# Fitting an antibody to an acidic site on a RovC-like domain

An acidic protein surface is an awkward thing to bind. Its carboxylates and exposed backbone are well served by water, and an antibody that covers them has to supply hydrogen bonds or countercharges in return. The site here posed that problem across a helical face and a neighbouring loop. The target was a T6SS transcription factor RovC-like DNA binding domain-containing protein from Alphaproteobacteria, possibly just one domain of it.

Target sequence: MGQAIQAFLDKPPPGDTLTSYDREHMKLYMRLLDAERDGADWREAVRVLFGLDPDRDPVQCRSIHDAHLARAHWMTEQGYRDLVRESQRKG

Starting antibody Fv: VH: EVQLVQSGAEVKKPGASVKVSCKASGYTFTHFSLYWVRQAPGQGLEWIGEILPSSGDTNFNEKFKSRATLTVDTSTSTAYLELSSLRSEDTAVYYCARAQSSGYWGQGTLVTVSS VL: DIQMTQSPSSLSASVGDRVTITCKASQNIDEALAWFQQKPGKAPKGLIRSADILLSGVPSRFSGSGSGTDFTLTISSLQPEDFATYYCQQQDGYPFTFGQGTKVEIK

Backbone model:
């Protein structure tokens, strides 16, 4: 668990477009999806992945967690394909 | 397949409220936001606001924030737009759409506000 | 709010023509632009996301281009079923504003 907590926004930039924020937070998205798949409680995920205390501000913590998890699901439907497409154009 | 099915047309008097429903199917309802758009007769599209079903979080166009309420019922996979203090200029077709996936829209709900 | 301006407001063209519609944003929105088609009495239908990415099931005669503030939708060979109104929408920031629309009429 000795990794630094990456800086994050309250919500990822919205929309149907891959953003620089998405590229910078791919590991966060992947870990959120892994936590969901494993049935982890959202409170534990927010402590571990965002370094936040859900007992102090549960509404804000839930908001940040859920917004990023929703963006992670968009990444699996669309954003990953865009990322692969970009690397193939450069390669 | 993703489907968004909206409630039927409404006729309301000025000052009343209307509640339009949008039932989602074909995807995990809590994974994506839904947003609402309206279109007055002969006019363009106007974005109202959105809601993320898992948290209940909303974002609004400031024009509507004081009169619009967005809610969800996750047990029925249904989103609701309630618009209060209706005026004749609120006459429009109201659409729901799945955010971040530009291709999924409800069929629209005509709301007519007349005396 | 980010203002989106489309031009032309309307146009008439013949089947087979190349049609170009433009959309200008009041500030840089990178590639966060979508295009929609709407036929009378129907909900809008998504065509393009991220400025140039076709949605599934959209005919290849539709294409998009642009970045920053200036964007273009092109129909390479207009078909009778392309009679519709076309809207751009920015998705860079709330509220997600639409252009005023461009009505395409078939001669």

Every structure was predicted, and every verdict on binding was computed from those models, with nothing measured. H: and L: mark the antibody's heavy and light chains, and target residues have no prefix. Numbering runs sequentially along each chain and follows no antibody scheme.

At the start, CDR-H1 and CDR-H2 lay mainly along the target helix carrying D66, H73 and W74, while CDR-H3 and the light chain met the loop from P14 to T17. Each design was made from the best so far, the baseline, and compared with it.

## Design 1: H:R98L and H:Q100V

Bearing H:R98L and H:Q100V, the antibody was predicted to bind much less strongly. In CDR-H3, H:R98 had formed a salt bridge with E77, while H:Q100 had rested against G15 and W74 and made a backbone hydrogen bond to W74. The variant could not be placed reliably on the target. Leucine cannot compensate a carboxylate, and a branched valine may have strained the loop, but their effects could not be separated.

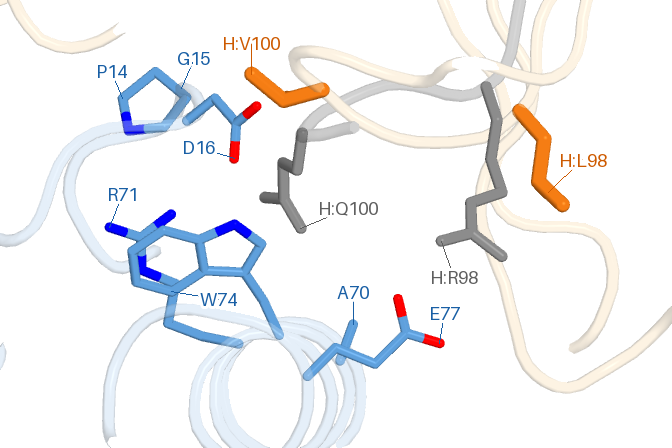
H:R98L and H:Q100V overlaid on the earlier pose near G15, W74 and E77, with old side chains gray, new ones orange and target residues blue. Only one of the repeated predictions is pictured each time, with dashes for its possible hydrogen bonds; the text goes by what most predictions agree on, which may be fewer bonds.

## Design 2: H:S102N

The predicted outcome of H:S102N for target engagement was essentially no change. This CDR-H3 serine had hydrogen-bonded to D16 through both backbone and side chain. Asparagine only grazed D16, and H:F32 also lost its contact with W74. The contacts did not explain why these losses cost so little. The starting antibody remained the baseline.

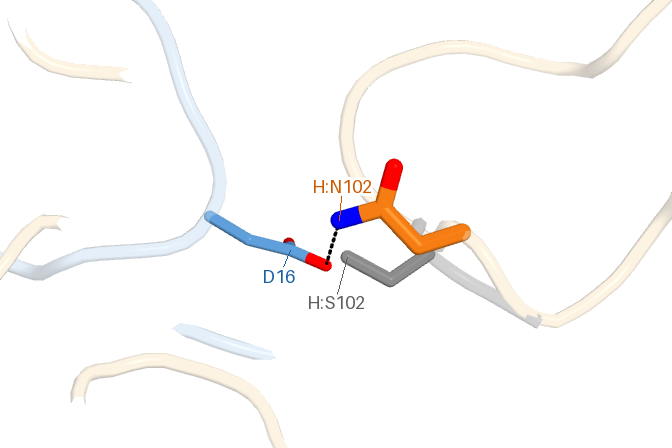
H:S102N beside target D16.

## Design 3: H:S54L

The computed change in binding for H:S54L was a large decrease. The serine, in CDR-H2, had hydrogen-bonded to D66, and with leucine no dependable complex emerged. A small hydroxyl suits an aspartate, so the likely trouble was putting a larger, nonpolar group against a charge it could not satisfy.

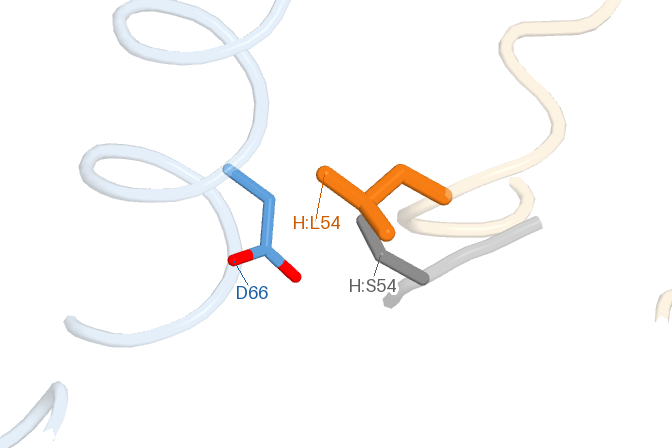
H:S54L beside target D66.

## Design 4: L:L33H

With L:L33H, the predicted outlook for binding improved. This CDR-L1 position only brushed T17, as either leucine or histidine, so direct contacts did not account for the gain. An effect on the packing of nearby antibody loops was possible, though unproven. This design became the baseline.

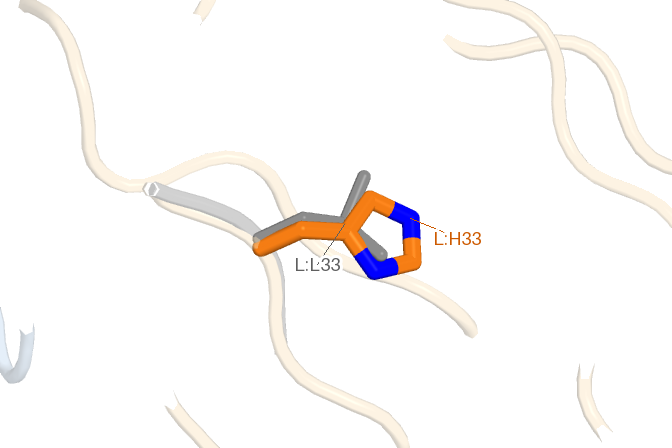
L:L33H, with no target residue near enough to be drawn.

## Design 5: L:R49I

Carrying L:R49I, the antibody was expected to bind far more weakly. Although a framework residue, L:R49 had lain against D16 and Q78, hydrogen-bonded to Q78 and the D16 backbone, and formed a salt bridge with D82. It thus tied the target's loop to its helical surface. Isoleucine has neither the reach nor the polar groups for that job, which probably explains why the model found no convincing binding mode.

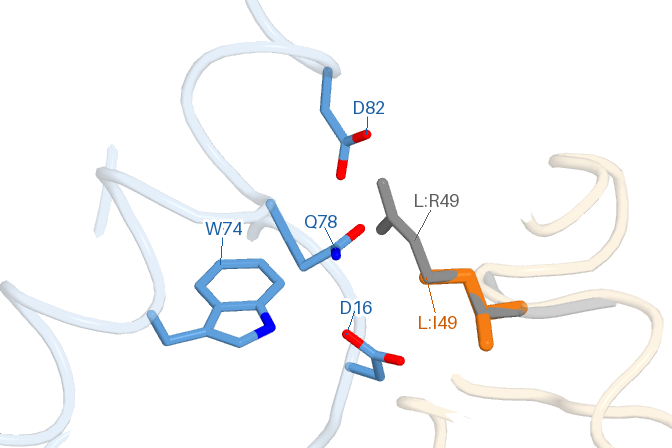
L:R49I overlaid on the earlier pose, with target D16, W74, Q78 and D82.

## Design 6: L:R49Y and L:I53R

The modelled result of L:R49Y with L:I53R was a large loss of binding. The same arginine network was removed, and L:I53 in CDR-L2, previously at the fringe of D82 and R85, became charged. The variant's placement was too uncertain to read contacts from. Tyrosine can donate a hydrogen bond but cannot replace a salt bridge, and the new arginine may have been repelled by R85. Either could have contributed, although design 5 showed that replacing L:R49 alone could do comparable harm.

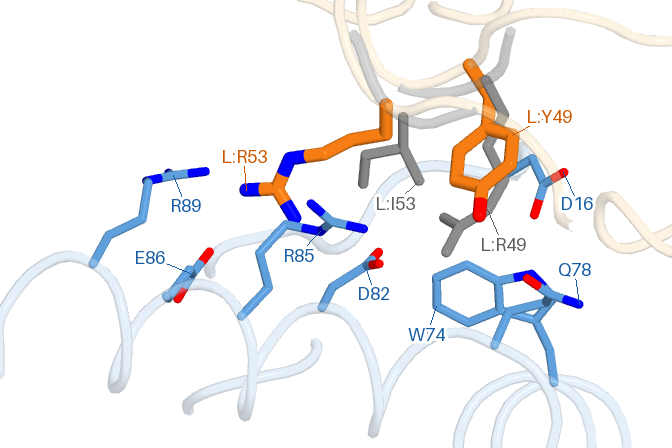
L:R49Y and L:I53R overlaid on the earlier pose, near target D16, Q78, D82 and R85.

## Design 7: H:Q100G

For H:Q100G, the predicted change in binding was an increase. Glycine gave up the glutamine's packing against G15 and W74 but kept the backbone hydrogen bond to W74, and neighbouring H:S101 gained a backbone hydrogen bond to D16. I would infer that the main chain was the useful part here, and that removing the side chain let CDR-H3 settle more comfortably. The replacement joined L:L33H in the baseline.

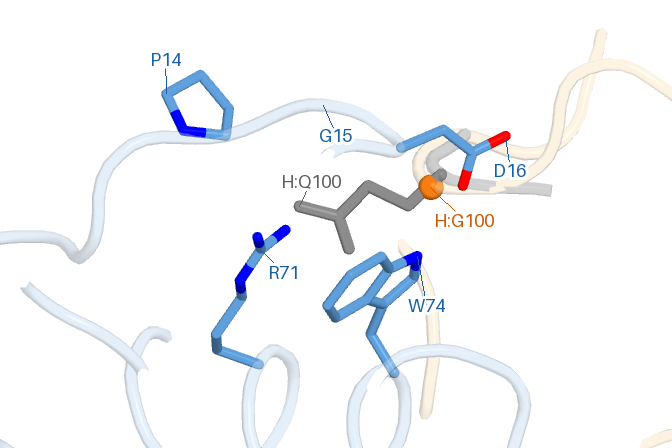
H:Q100G among target P14, G15, D16, R71 and W74.

## Design 8: H:F32P and H:S101L

The computed outlook for H:F32P with H:S101L was strongly negative. H:F32, in CDR-H1, had spread its ring across H73, W74 and E77, and H:S101 had offered its backbone to D16. No trustworthy complex was obtained. Proline removes the aromatic surface and restricts the backbone, while leucine may have crowded CDR-H3, but neither was tested alone.

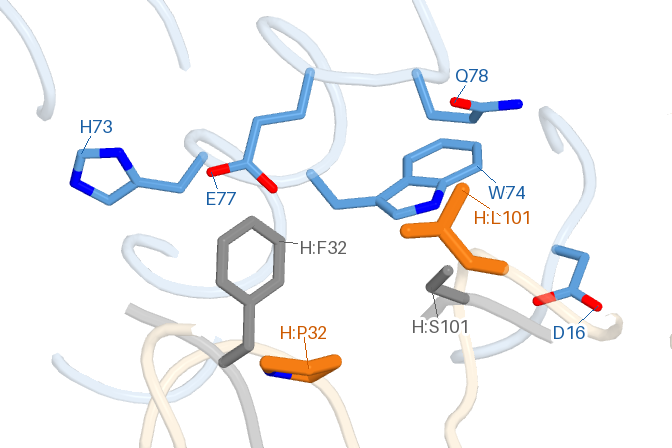
H:F32P and H:S101L, with target D16, H73, W74, E77 and Q78.

## Design 9: H:S102T and L:D92Y

With H:S102T and L:D92Y, the antibody was predicted to bind more strongly. Threonine kept the serine's backbone and side-chain hydrogen bonds to D16, although H:S101 lost its own. In CDR-L3, L:D92 had made no consistent contact, and tyrosine just reached P14. Threonine may have steadied its loop, or removing an aspartate may have helped near an acidic target; the credit could not be divided. Both replacements entered the baseline.

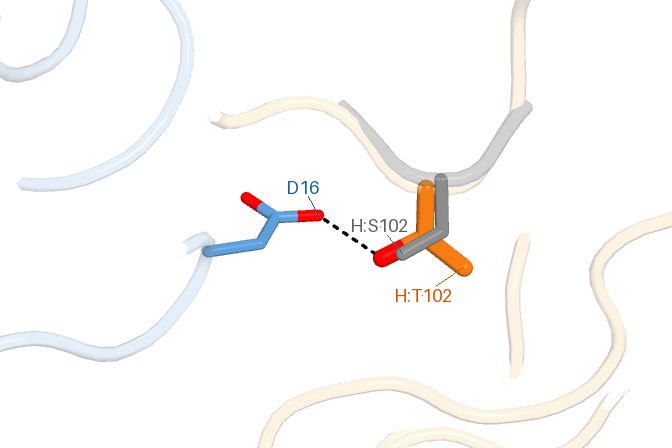
H:S102T beside target D16.

## Design 10: H:N59I

The predicted consequence of H:N59I for engagement was a severe loss. This CDR-H2 asparagine had only skimmed K11, yet the isoleucine variant had no well-defined position on the target. So slight a contact did not explain the result. The asparagine may have mattered more to the antibody's own structure.

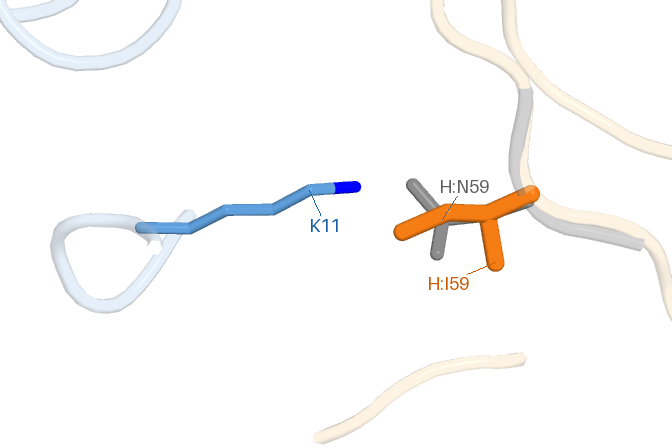
H:N59I overlaid on the earlier pose, near target K11.

## Design 11: L:F96Y

The modelled change in binding for L:F96Y was a decrease. Both rings, in CDR-L3, sat against P14, and tyrosine added a hydrogen bond to the G15 backbone. The contact map alone would therefore have suggested a gain. Perhaps the new bond did not repay the cost of taking the hydroxyl out of water, and the baseline kept phenylalanine.

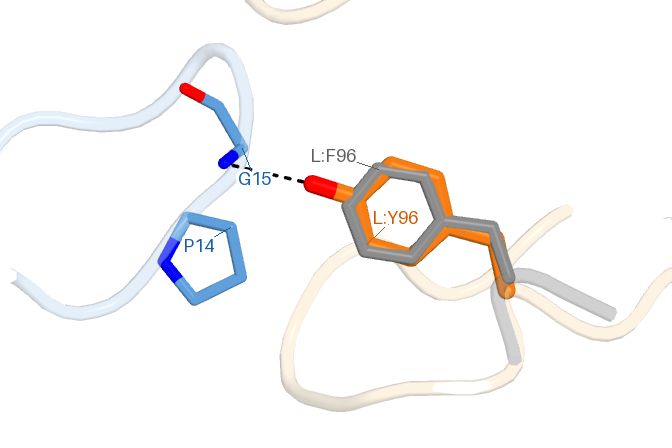
L:F96Y beside target P14 and G15.

## Design 12: L:S50R

For L:S50R, the predicted binding outlook was much poorer. The CDR-L2 serine had nestled against T17. Arginine kept that contact and formed salt bridges with D82 and E86, but it also approached the like charge of R23, and L:E31 lost its backbone hydrogen bond to T17. Repulsion and a disturbed fit around T17 apparently outweighed the new ion pairs.

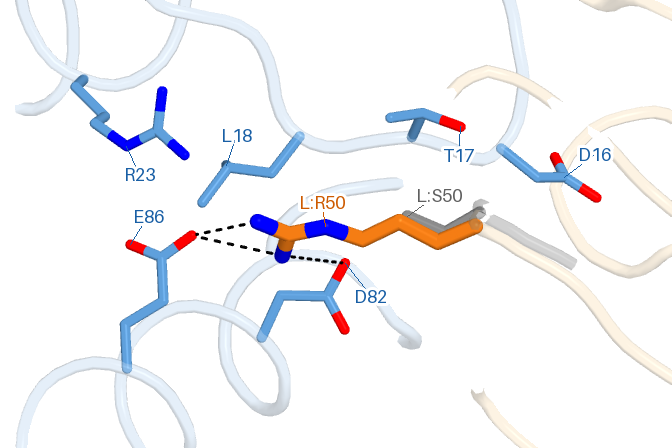
L:S50R among target T17, R23, D82 and E86.

## Design 13: H:Y104L

Bearing H:Y104L, the antibody was predicted to bind about as strongly as before. The tyrosine, at the end of CDR-H3, had been marginally in touch with E77, and leucine made no persistent target contact. The ring seemed to contribute little, and the baseline stayed as it was.

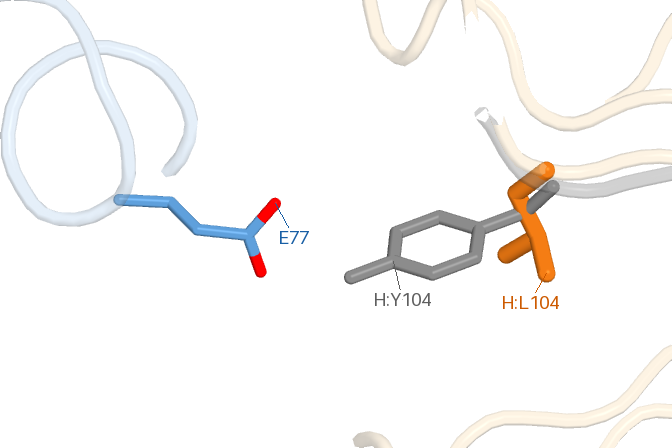
H:Y104L near target E77.

## Design 14: L:Q91N

The computed outcome of L:Q91N for engagement was no appreciable change. The shorter amide in CDR-L3 preserved the hydrogen bond to the D16 backbone and picked up contact with G15. Elsewhere, H:S54 lost a backbone hydrogen bond it had by then formed to R62. Either amide appeared adequate, and glutamine was retained.

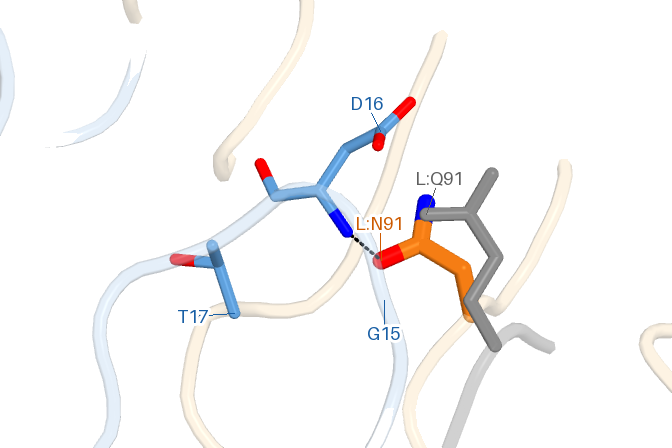
L:Q91N beside target G15, D16 and T17.

## Design 15: L:S50F

The predicted change in binding for L:S50F was a steep decrease. Where serine had fitted against T17, phenylalanine left the model unable to settle on a complex. Since arginine had also fared badly here despite very different chemistry, bulk was the simplest shared explanation.

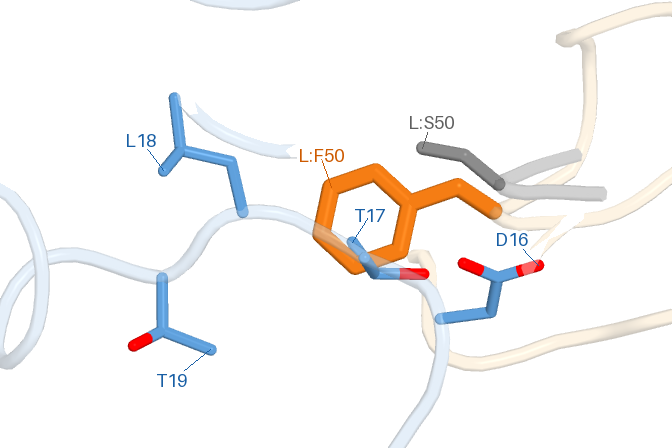
L:S50F overlaid on the earlier pose, beside target D16, T17, L18 and T19.

## Design 16: L:R49I

The modelled outlook for L:R49I, now on the updated baseline, was sharply negative. The arginine had still linked D16, Q78 and D82, and without it the antibody again lacked a credible placement. The replacements accepted since design 5 apparently had not reduced its dependence on that network.

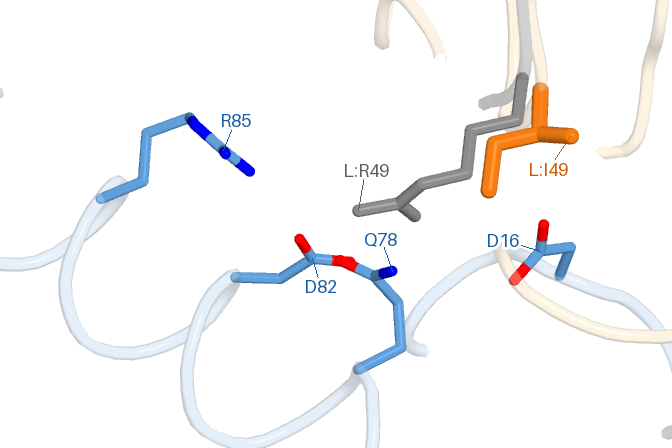
L:R49I overlaid on the earlier pose, with target D16, Q78, D82 and R85.

## The best design and what the predictions favor

Design 9 was the best overall, carrying H:Q100G, H:S102T, L:L33H and L:D92Y. It was predicted to bind far better than the starting antibody, with a confidently modelled interface.

Final antibody Fv: VH: EVQLVQSGAEVKKPGASVKVSCKASGYTFTHFSLYWVRQAPGQGLEWIGEILPSSGDTNFNEKFKSRATLTVDTSTSTAYLELSSLRSEDTAVYYCARAGSTGYWGQGTLVTVSS VL: DIQMTQSPSSLSASVGDRVTITCKASQNIDEAHAWFQQKPGKAPKGLIRSADILLSGVPSRFSGSGSGTDFTLTISSLQPEDFATYYCQQQYGYPFTFGQGTKVEIK

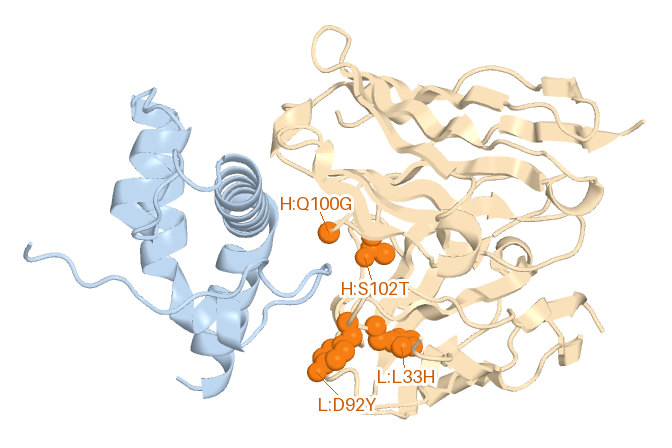
The final complex, with the target pale blue, the antibody pale orange and side chains that differ from the start as orange spheres.

The predictions favored keeping polar partners on the target's acids. The clearest cases were L:R49, spanning D16, Q78 and D82, and the small hydroxyl of H:S54 at D66. H:R98 paired with E77 and the ring of H:F32 covered H73 and W74; both looked worth keeping, though each was replaced only alongside another residue. H:H31, H:L52, H:S55 and H:D57 completed the helical contact but were never varied.

Around the target's loop, the models favored a compact fit: glycine at H:100, a small serine at L:50 against T17, either amide at L:91 for the D16 backbone, and phenylalanine at L:96 against P14. Histidine at L:33 helped for reasons the contacts did not reveal, while threonine at H:102 and tyrosine at L:92 were supported only as a pair.

The predictions argued against nonpolar replacements for the partners of D66 and D82, bulk at L:50, and isoleucine at the seemingly peripheral H:59. They also warned against trusting an added hydrogen bond or salt bridge without asking what it buried, displaced or repelled.